Biochemist: The target is the bacterial large ribosomal subunit protein bL17, with this sequence: MRHKKLSRRFSRTSSHRQAMMRNLAISLIEHEIIKTTVEKGKELRRFLEPLITKSKNDTLHSRRTVLSKLNSNSAVSKLFGDIGPRFSETNGGYLRVIKAGFREGDKADICYIELTNRPDPEQLDSSDSEVVAEESN

The starting antibody Fv, numbered sequentially along each chain, is: VH: EVQLQESGPGLVKPSETLSLTCTVSGFSIRGYGISWVRQPPGKGLEWLGVMFLGGDTRYNSVFKSRLTISKDNSKNQVSLKLSSVTAADTAVYYCARLRPSQNSPPYWGQGTLVTVSS VL: DIVLTQSPDSLAVSLGERATINCRASESLDDDGDIELHWFQQKPGQPPKLLIYRVSNRASGIPDRFSGSGSRTDFTLTISSLQAEDVAVYYCHQFLNSLSTFGGGTKVEIK

In silico complex, binder last:
């Protein structure tokens, strides 16, 4: 095994994976349900649920902490102003991973990840509520 | 108001295809999956399959070879086809949104009886 | 497919007494801390009505006499003090991997 090269690859892969996770989190905050792989969905839940917990106590410190993780003012605004208050009486269980099966030829199972407390959408025009997150490299 | 309503013929001949439509209102099938469940008279509930919001399907393995679930997003409808029916397929058929949440409880249609008879 | 086995198939209980319904899954329903095991009540001519979701959470409007418990493969619905309106068939339900199954049902009657 070549530890030196694996370390560099892990570092670049980790940086790319952190950016991907941030983008998935922003997308989930905006759309409240997204399609991804099961592994990405479970990782996103681990990443985003602590931020939802922080959003339940709206302080300048909490907003700055979450902003440093998401790097998106619009996502922070929605998280603290809308999503967090929905879970004020709930401890944990903010995200649900819904396994949707295995695609033929795909090396990973697909899922939907959603907020467990999201509004029932009214029937509107062709605007989709579903967004597929960026694909992993 | 969230509503689901099943529609289709109440009588189907053996060996033919049973076809049902679930029409929903109060939410979009672009945002929620829809399941089909049936209940033969005097028997328990049998899950048939699901149409996910993105168009993926999962089927009960017992029915997989005869069952097709499809959707029409523009009409807010999910359809069920069960081919080669027998008397054992006589049941009340429900469409439902089964995943509970704090603000989105499970919603069921009223059900429609389909009888398979000559 | 995950098989849910309910016991007993039928249960006769005196008014005000405790009713206990068991549901056993053929494999663990624990998916990374999530257990999508639910209980439904069904009366004749009606669709099922949600009682308990995710093992132990009462749905909105469900009386305190209904409670759920369990983990992994073994789950229980308890009616602490049976009322006349509780005569129904009760089903456990799961959707691990989004493949739903129902238990066979338990008919609860007044003794």

Structural biologist: All the structures and outcomes here are computed predictions, untested by experiment.

Biochemist: What does heavy-chain Gln102Lys/Ser104Gln do?

Structural biologist: It is predicted to improve binding and becomes the parent. In CDR-H3, Lys102 trades a hydrogen bond to target Thr90 for one to the backbone of target Glu89. Ser104 has no steady contact, whereas the longer Gln104 reaches target Thr116 and bonds to its backbone. Heavy-chain Arg99 also gains a backbone hydrogen bond to target Arg96. Either substitution could be responsible.

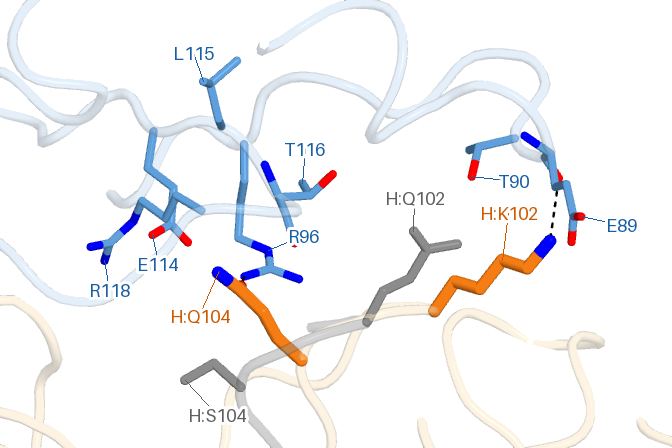
Heavy-chain Gln102Lys/Ser104Gln near target Glu89, Thr90 and Thr116, with old side chains gray, new ones orange and target residues blue. Only one of the repeated predictions is pictured each time, with dashes for its possible hydrogen bonds; the text counts only contacts that most of the models share.

Biochemist: And heavy-chain Asp56Leu/Gln104Met?

Structural biologist: That variant is inferior by the score. Asp56 in CDR-H2 forms salt bridges with target Lys35 and Arg103 and a hydrogen bond with target Tyr112, while leucine only grazes the surface. Met104 rests against target Thr116 and Asn117 but loses the hydrogen bond. Hydrophobic side chains probably cannot replace these polar contacts.

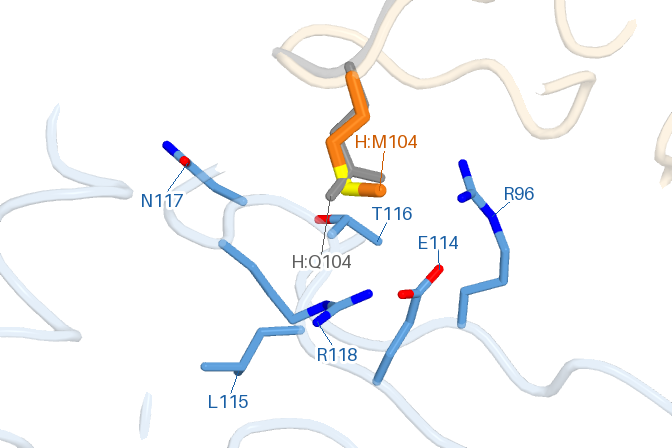
Heavy-chain Gln104Met beside target Thr116 and Asn117.

Biochemist: How does heavy-chain Gly54Ser/Ser101Gln fare?

Structural biologist: It is predicted to impair binding. Ser54, like the glycine, hydrogen bonds to target Tyr112. Gln101 moves its hydrogen bond from the backbone of target Thr116 to that of Asn117. Heavy-chain Arg99 gains a salt bridge to target Glu114, but it loses its backbone bond, and heavy-chain Lys102 and Asn103 lose contacts too. The larger residue at 101 may unsettle CDR-H3.

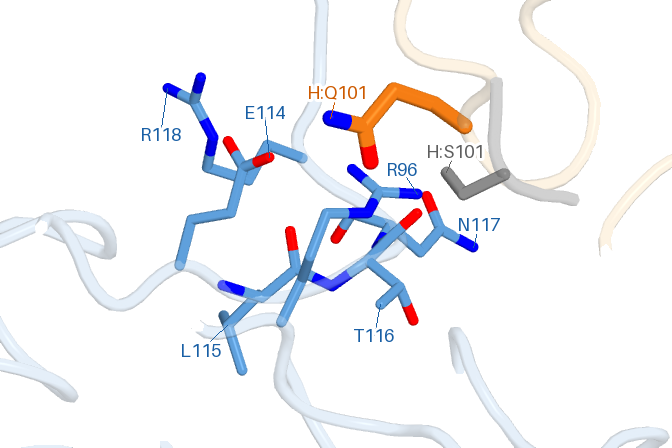
Heavy-chain Ser101Gln near target Thr116 and Asn117, with the old binder laid onto the new pose.

Biochemist: What about heavy-chain Gly31Arg with light-chain Phe95Tyr?

Structural biologist: This pair is superior by the score and is carried forward as the new parent. Arg31 in CDR-H1 keeps glycine's backbone hydrogen bond to target Arg118 and adds a bond to the backbone of target Pro119, despite the like charge nearby. In CDR-L3, Phe95 has no stable contact, but tyrosine's hydroxyl allows a bond to the backbone of target Lys99. Light-chain Ser98 gives up its own bond there and settles against target Ala100. Both new bonds may help.

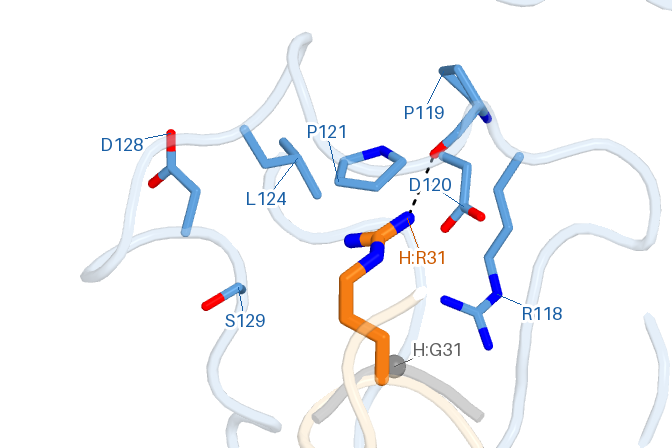
Heavy-chain Gly31Arg near target Arg118 and Pro119.

Biochemist: What comes of heavy-chain Gly33Phe/Pro105Lys?

Structural biologist: The score is about level, so the parent stays. Phe33 reaches a hydrophobic patch that glycine leaves alone: target Ile33, Ile98 and Tyr112. However, heavy-chain Phe52 loses contact with target Ile98, so one ring may simply substitute for another. Neither residue at 105 engages the target steadily.

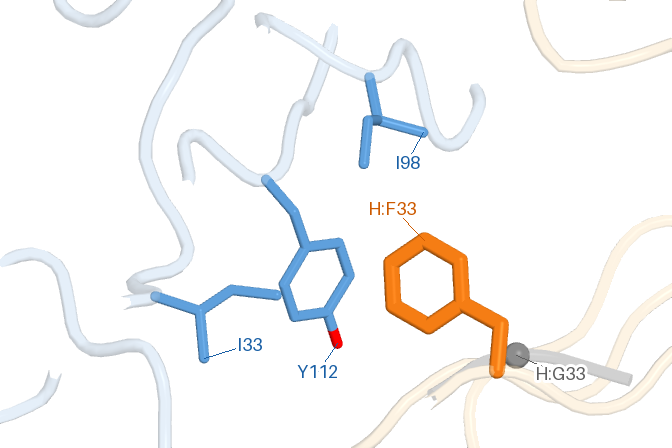
Heavy-chain Gly33Phe with target Ile33, Ile98 and Tyr112.

Biochemist: And heavy-chain Arg99Ile with light-chain Asp32Tyr?

Structural biologist: They are predicted to impair binding severely. Arg99 bonds through its backbone to target Arg96 and lies against target Ile98. Isoleucine does neither, merely leaning on that arginine. In CDR-L1, Tyr32 replaces a salt bridge to target Lys42 with simple packing. The pose shifts, perhaps because two anchors loosen together.

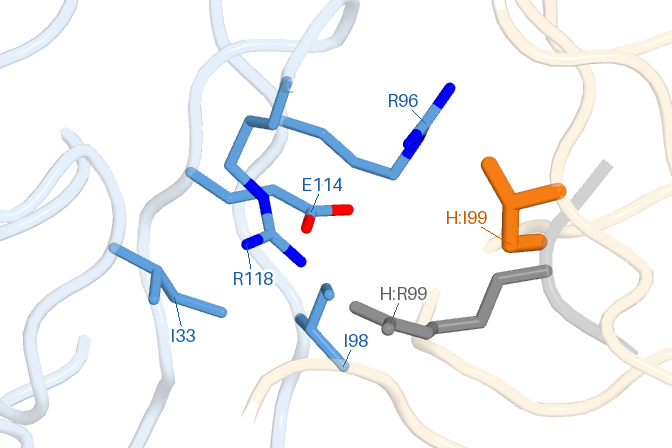
Heavy-chain Arg99Ile near target Arg96 and Ile98.

Biochemist: How about heavy-chain Asp56Ala with light-chain Asp32Glu?

Structural biologist: By the score, it is inferior to the parent. Ala56 loses the bonds to target Lys35 and Tyr112, and neighboring heavy-chain Phe52 and Arg58 lose some packing. Glu32 keeps its charge but switches from target Lys42 to Arg46. Both variants that remove Asp56 fall behind, suggesting that its carboxylate matters.

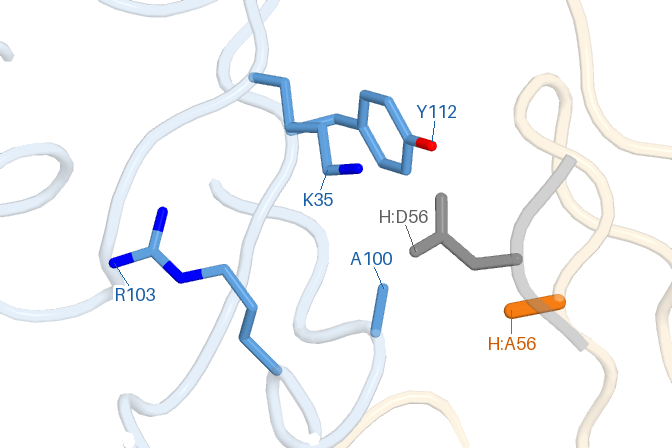
Heavy-chain Asp56Ala near target Lys35, Ala100 and Tyr112.

Biochemist: What happens with heavy-chain Tyr32Gln/Arg99Asp?

Structural biologist: The variant is far inferior by the score. Tyr32 lies against target Arg118 and Asp120, whereas glutamine makes only glancing contact. Asp99 might seem a good partner for target Arg96, but it forms no salt bridge and loses both the backbone bond and the packing on target Ile98. Removing a charge repulsion apparently cannot make up for the lost fit.

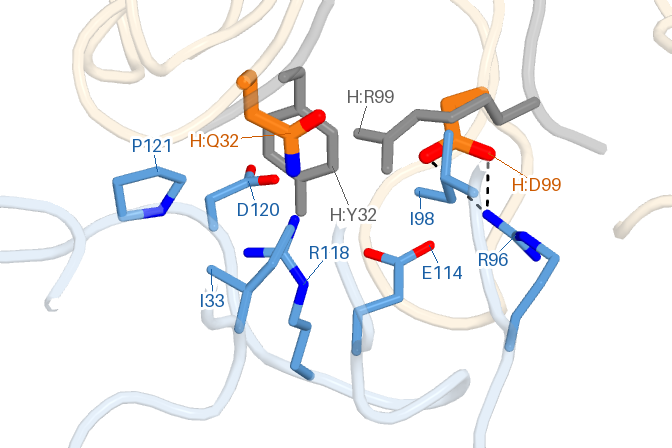
Heavy-chain Tyr32Gln/Arg99Asp near target Arg96, Ile98, Arg118 and Asp120.

Biochemist: And heavy-chain Phe52Met with light-chain Asp31Gln?

Structural biologist: Here the prediction is greatly impaired binding. Phe52 covers target Ile98, Ala100 and Tyr112, and methionine keeps only the latter two. Light-chain Asp31 bridges target Lys42 and Lys99, while neutral glutamine just brushes Lys99. Either loss could explain the drop.

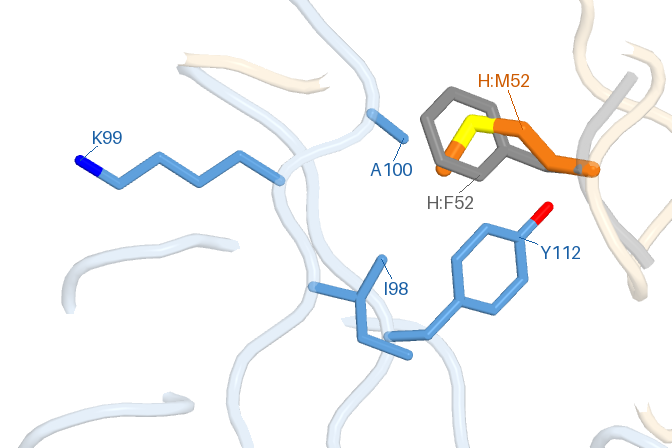
Heavy-chain Phe52Met with target Ile98, Ala100 and Tyr112.

Biochemist: What does heavy-chain Arg58Asn/Arg99Phe give?

Structural biologist: Predicted binding is essentially unchanged, and the parent is kept. Asn58 exchanges packing on target Gly101 for a hydrogen bond to the backbone of target Ala100. Phe99 preserves both the backbone bond to target Arg96 and the contact with target Ile98. I infer that bulk and backbone placement matter more than charge at 99, though gains elsewhere could mask a cost.

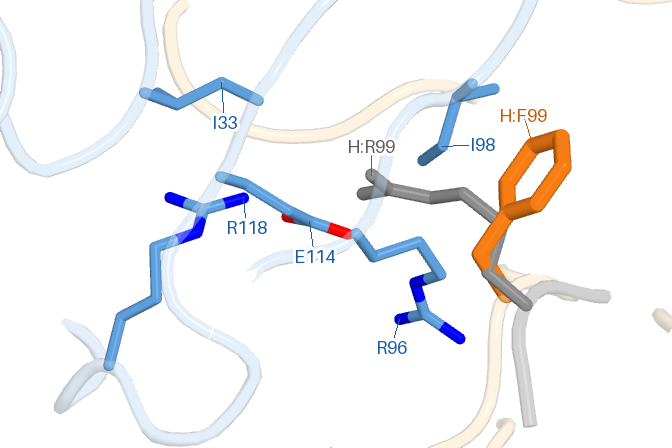
Heavy-chain Arg99Phe near target Arg96 and Ile98.

Biochemist: And light-chain Asp31Gly/Tyr95Arg?

Structural biologist: It is much inferior by the score. Neither new residue holds a contact, so the salt bridges to target Lys42 and Lys99 disappear along with the bond to the Lys99 backbone. Removing an acid and adding a base probably suits this lysine-bearing surface poorly.

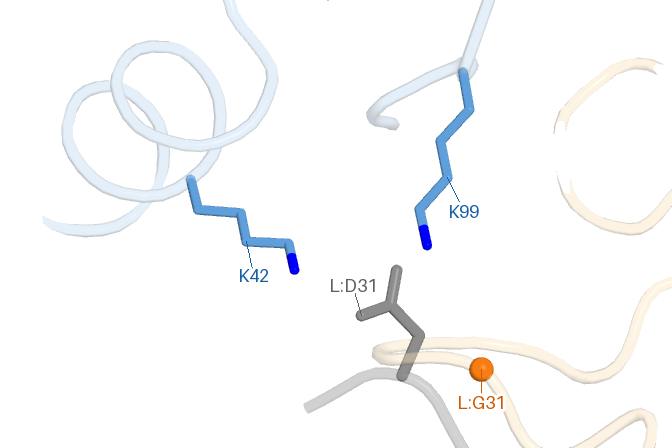
Light-chain Asp31Gly near target Lys42 and Lys99.

Biochemist: What about heavy-chain Arg31Asp/Arg99Glu?

Structural biologist: That is predicted to impair binding sharply. In the parent, these arginines hydrogen bond to target Arg118, Pro119 and Arg96, and sit near like charges, so acids look attractive on paper. Yet the variant has no reliably predicted pose, leaving no new contacts to explain the result.

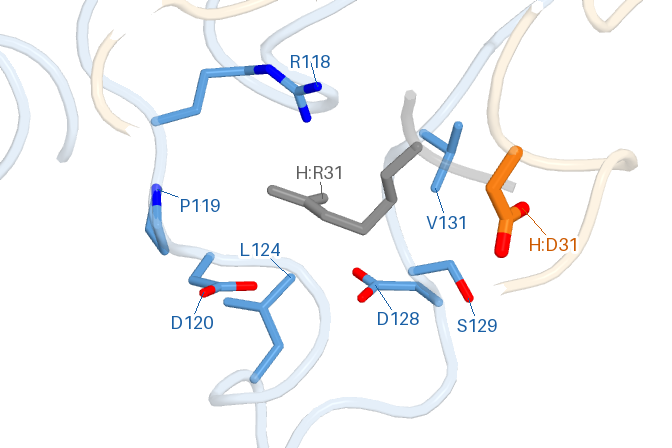
Heavy-chain Arg31Asp with target Arg118, Pro119 and Asp120.

Biochemist: How does heavy-chain Phe27Leu/Ser101Asp compare?

Structural biologist: It comes out inferior by the score. Both residues at 27 only skim target Asp120. Ser101 hydrogen bonds to target Arg96 in this parent, and aspartate turns that into a salt bridge while also touching target Thr116. The contacts do not readily explain the decline.

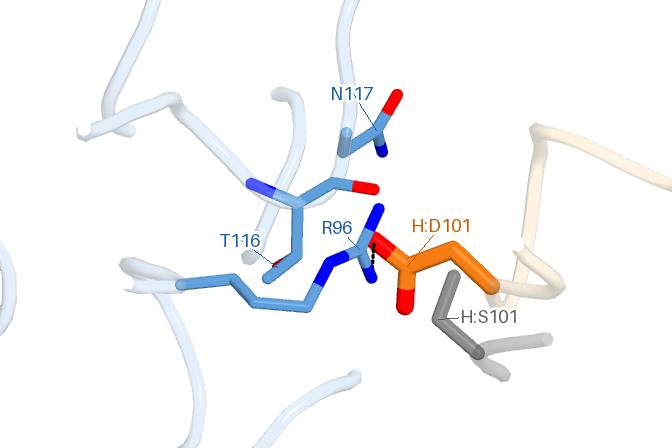
Heavy-chain Ser101Asp near target Arg96 and Thr116.

Biochemist: And heavy-chain Ser101Asp with light-chain Ser98Ile?

Structural biologist: Together they are predicted to impair binding markedly. Asp101 again pairs with target Arg96, but light-chain Ile98 sits on target Gly101, whereas the serine sits on Ala100. The pose moves, and heavy-chain Tyr32, heavy-chain Pro100 and light-chain Asn97 lose contacts. The branched isoleucine may be too bulky here, although the aspartate could share the blame.

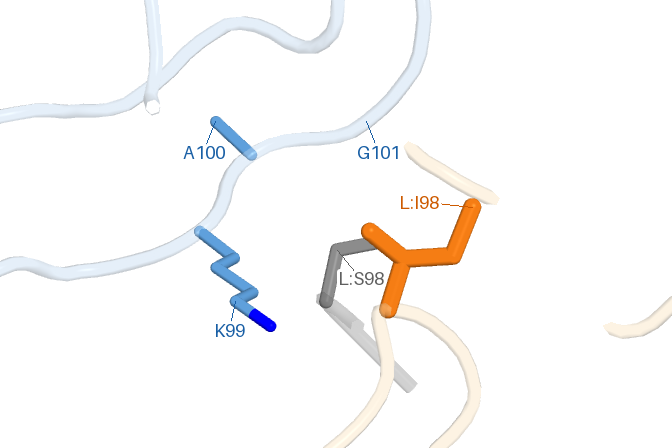
Light-chain Ser98Ile beside target Lys99, Ala100 and Gly101.

Biochemist: What of heavy-chain Gln104Asn with light-chain Ser98Gly?

Structural biologist: The score rates it inferior. Gln104 only lightly touches target Glu114, Thr116 and Arg118 in this parent, and asparagine just grazes target Arg96. Gly98 trades packing on target Ala100 for a backbone bond with target Lys99. The cost may be indirect, since heavy-chain Phe52 leaves target Ile98 and light-chain Asp31 loses its bridge to target Lys42.

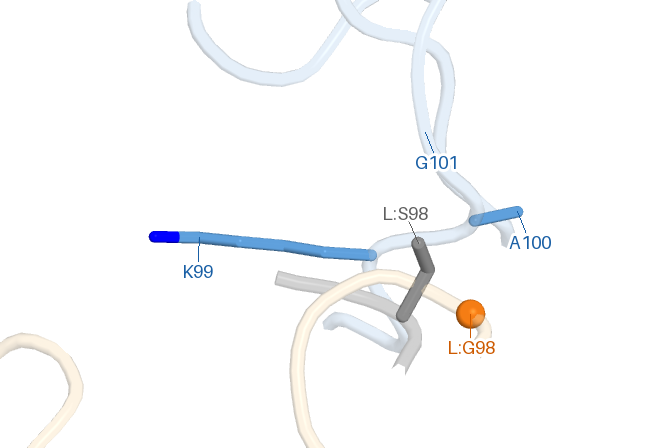
Light-chain Ser98Gly beside target Lys99 and Ala100.

Biochemist: And heavy-chain Arg31Ile with light-chain Asn97Asp?

Structural biologist: This variant is predicted to impair binding. Ile31 keeps the backbone bond to target Arg118 and nestles against target Pro121 and Val131, but loses the bond to target Pro119. Asp97 converts a hydrogen bond with target Lys99 into a salt bridge. The new contacts look reasonable, so the lost bond is only a tentative explanation.

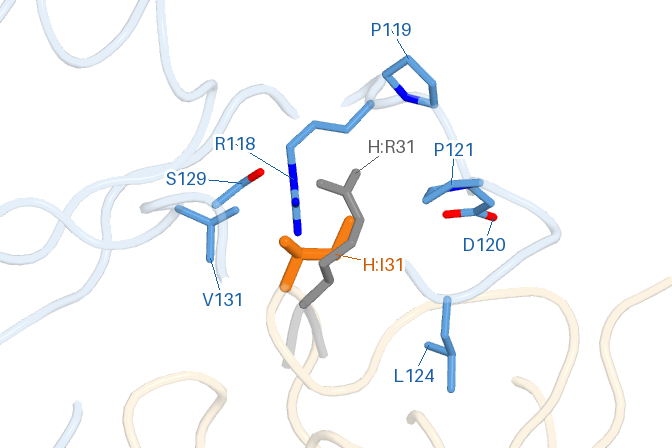
Heavy-chain Arg31Ile near target Arg118, Pro119, Pro121 and Val131.

Biochemist: Which design is best overall?

Structural biologist: The one carrying heavy-chain Gly31Arg/Gln102Lys/Ser104Gln and light-chain Phe95Tyr. It is far superior to the start by the score, with moderate confidence in the predicted interface. Its sequence is: VH: EVQLQESGPGLVKPSETLSLTCTVSGFSIRRYGISWVRQPPGKGLEWLGVMFLGGDTRYNSVFKSRLTISKDNSKNQVSLKLSSVTAADTAVYYCARLRPSKNQPPYWGQGTLVTVSS VL: DIVLTQSPDSLAVSLGERATINCRASESLDDDGDIELHWFQQKPGQPPKLLIYRVSNRASGIPDRFSGSGSRTDFTLTISSLQAEDVAVYYCHQYLNSLSTFGGGTKVEIK

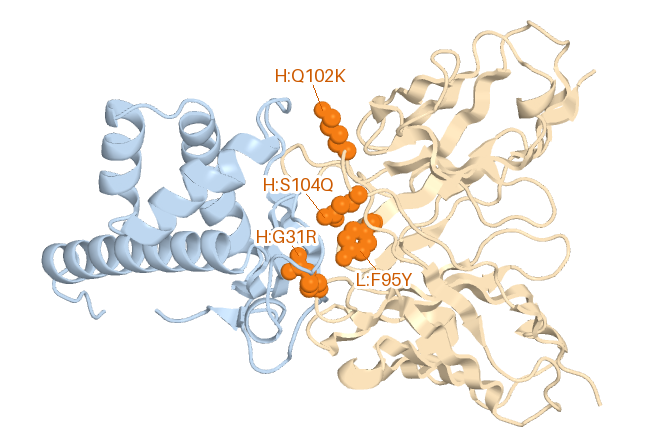
The whole final complex, with the target pale blue, the binder pale orange and side chains that differ from the start as orange spheres.

Biochemist: So what does this target want from a binder?

Structural biologist: The predictions favor acids facing its basic residues at particular sites: light-chain Asp31, Asp32 and Asp34 against target Lys42, Lys99 and Arg45, and heavy-chain Asp56 against target Lys35. They favor hydrophobic cover from heavy-chain Phe52 and Leu53 over target Ile33, Ile98, Ala100 and Tyr112, and the ring of heavy-chain Tyr32 against target Arg118. Heavy-chain 99 seems to need a large side chain, arginine or phenylalanine, that reaches target Ile98 while its backbone bonds to target Arg96.

Both improvements bring side chains that hydrogen bond to the target's backbone: heavy-chain Lys102 and Gln104, then heavy-chain Arg31 and light-chain Tyr95, although the Gln104 bond does not persist. Serine is favored at heavy-chain 101 and light-chain 98.

The predictions argue against removing the anchoring aspartates, and against adding acids merely because a target arginine or lysine is near, since every variant that does so is inferior. Because the substitutions come in pairs, each preference for a single position remains an inference.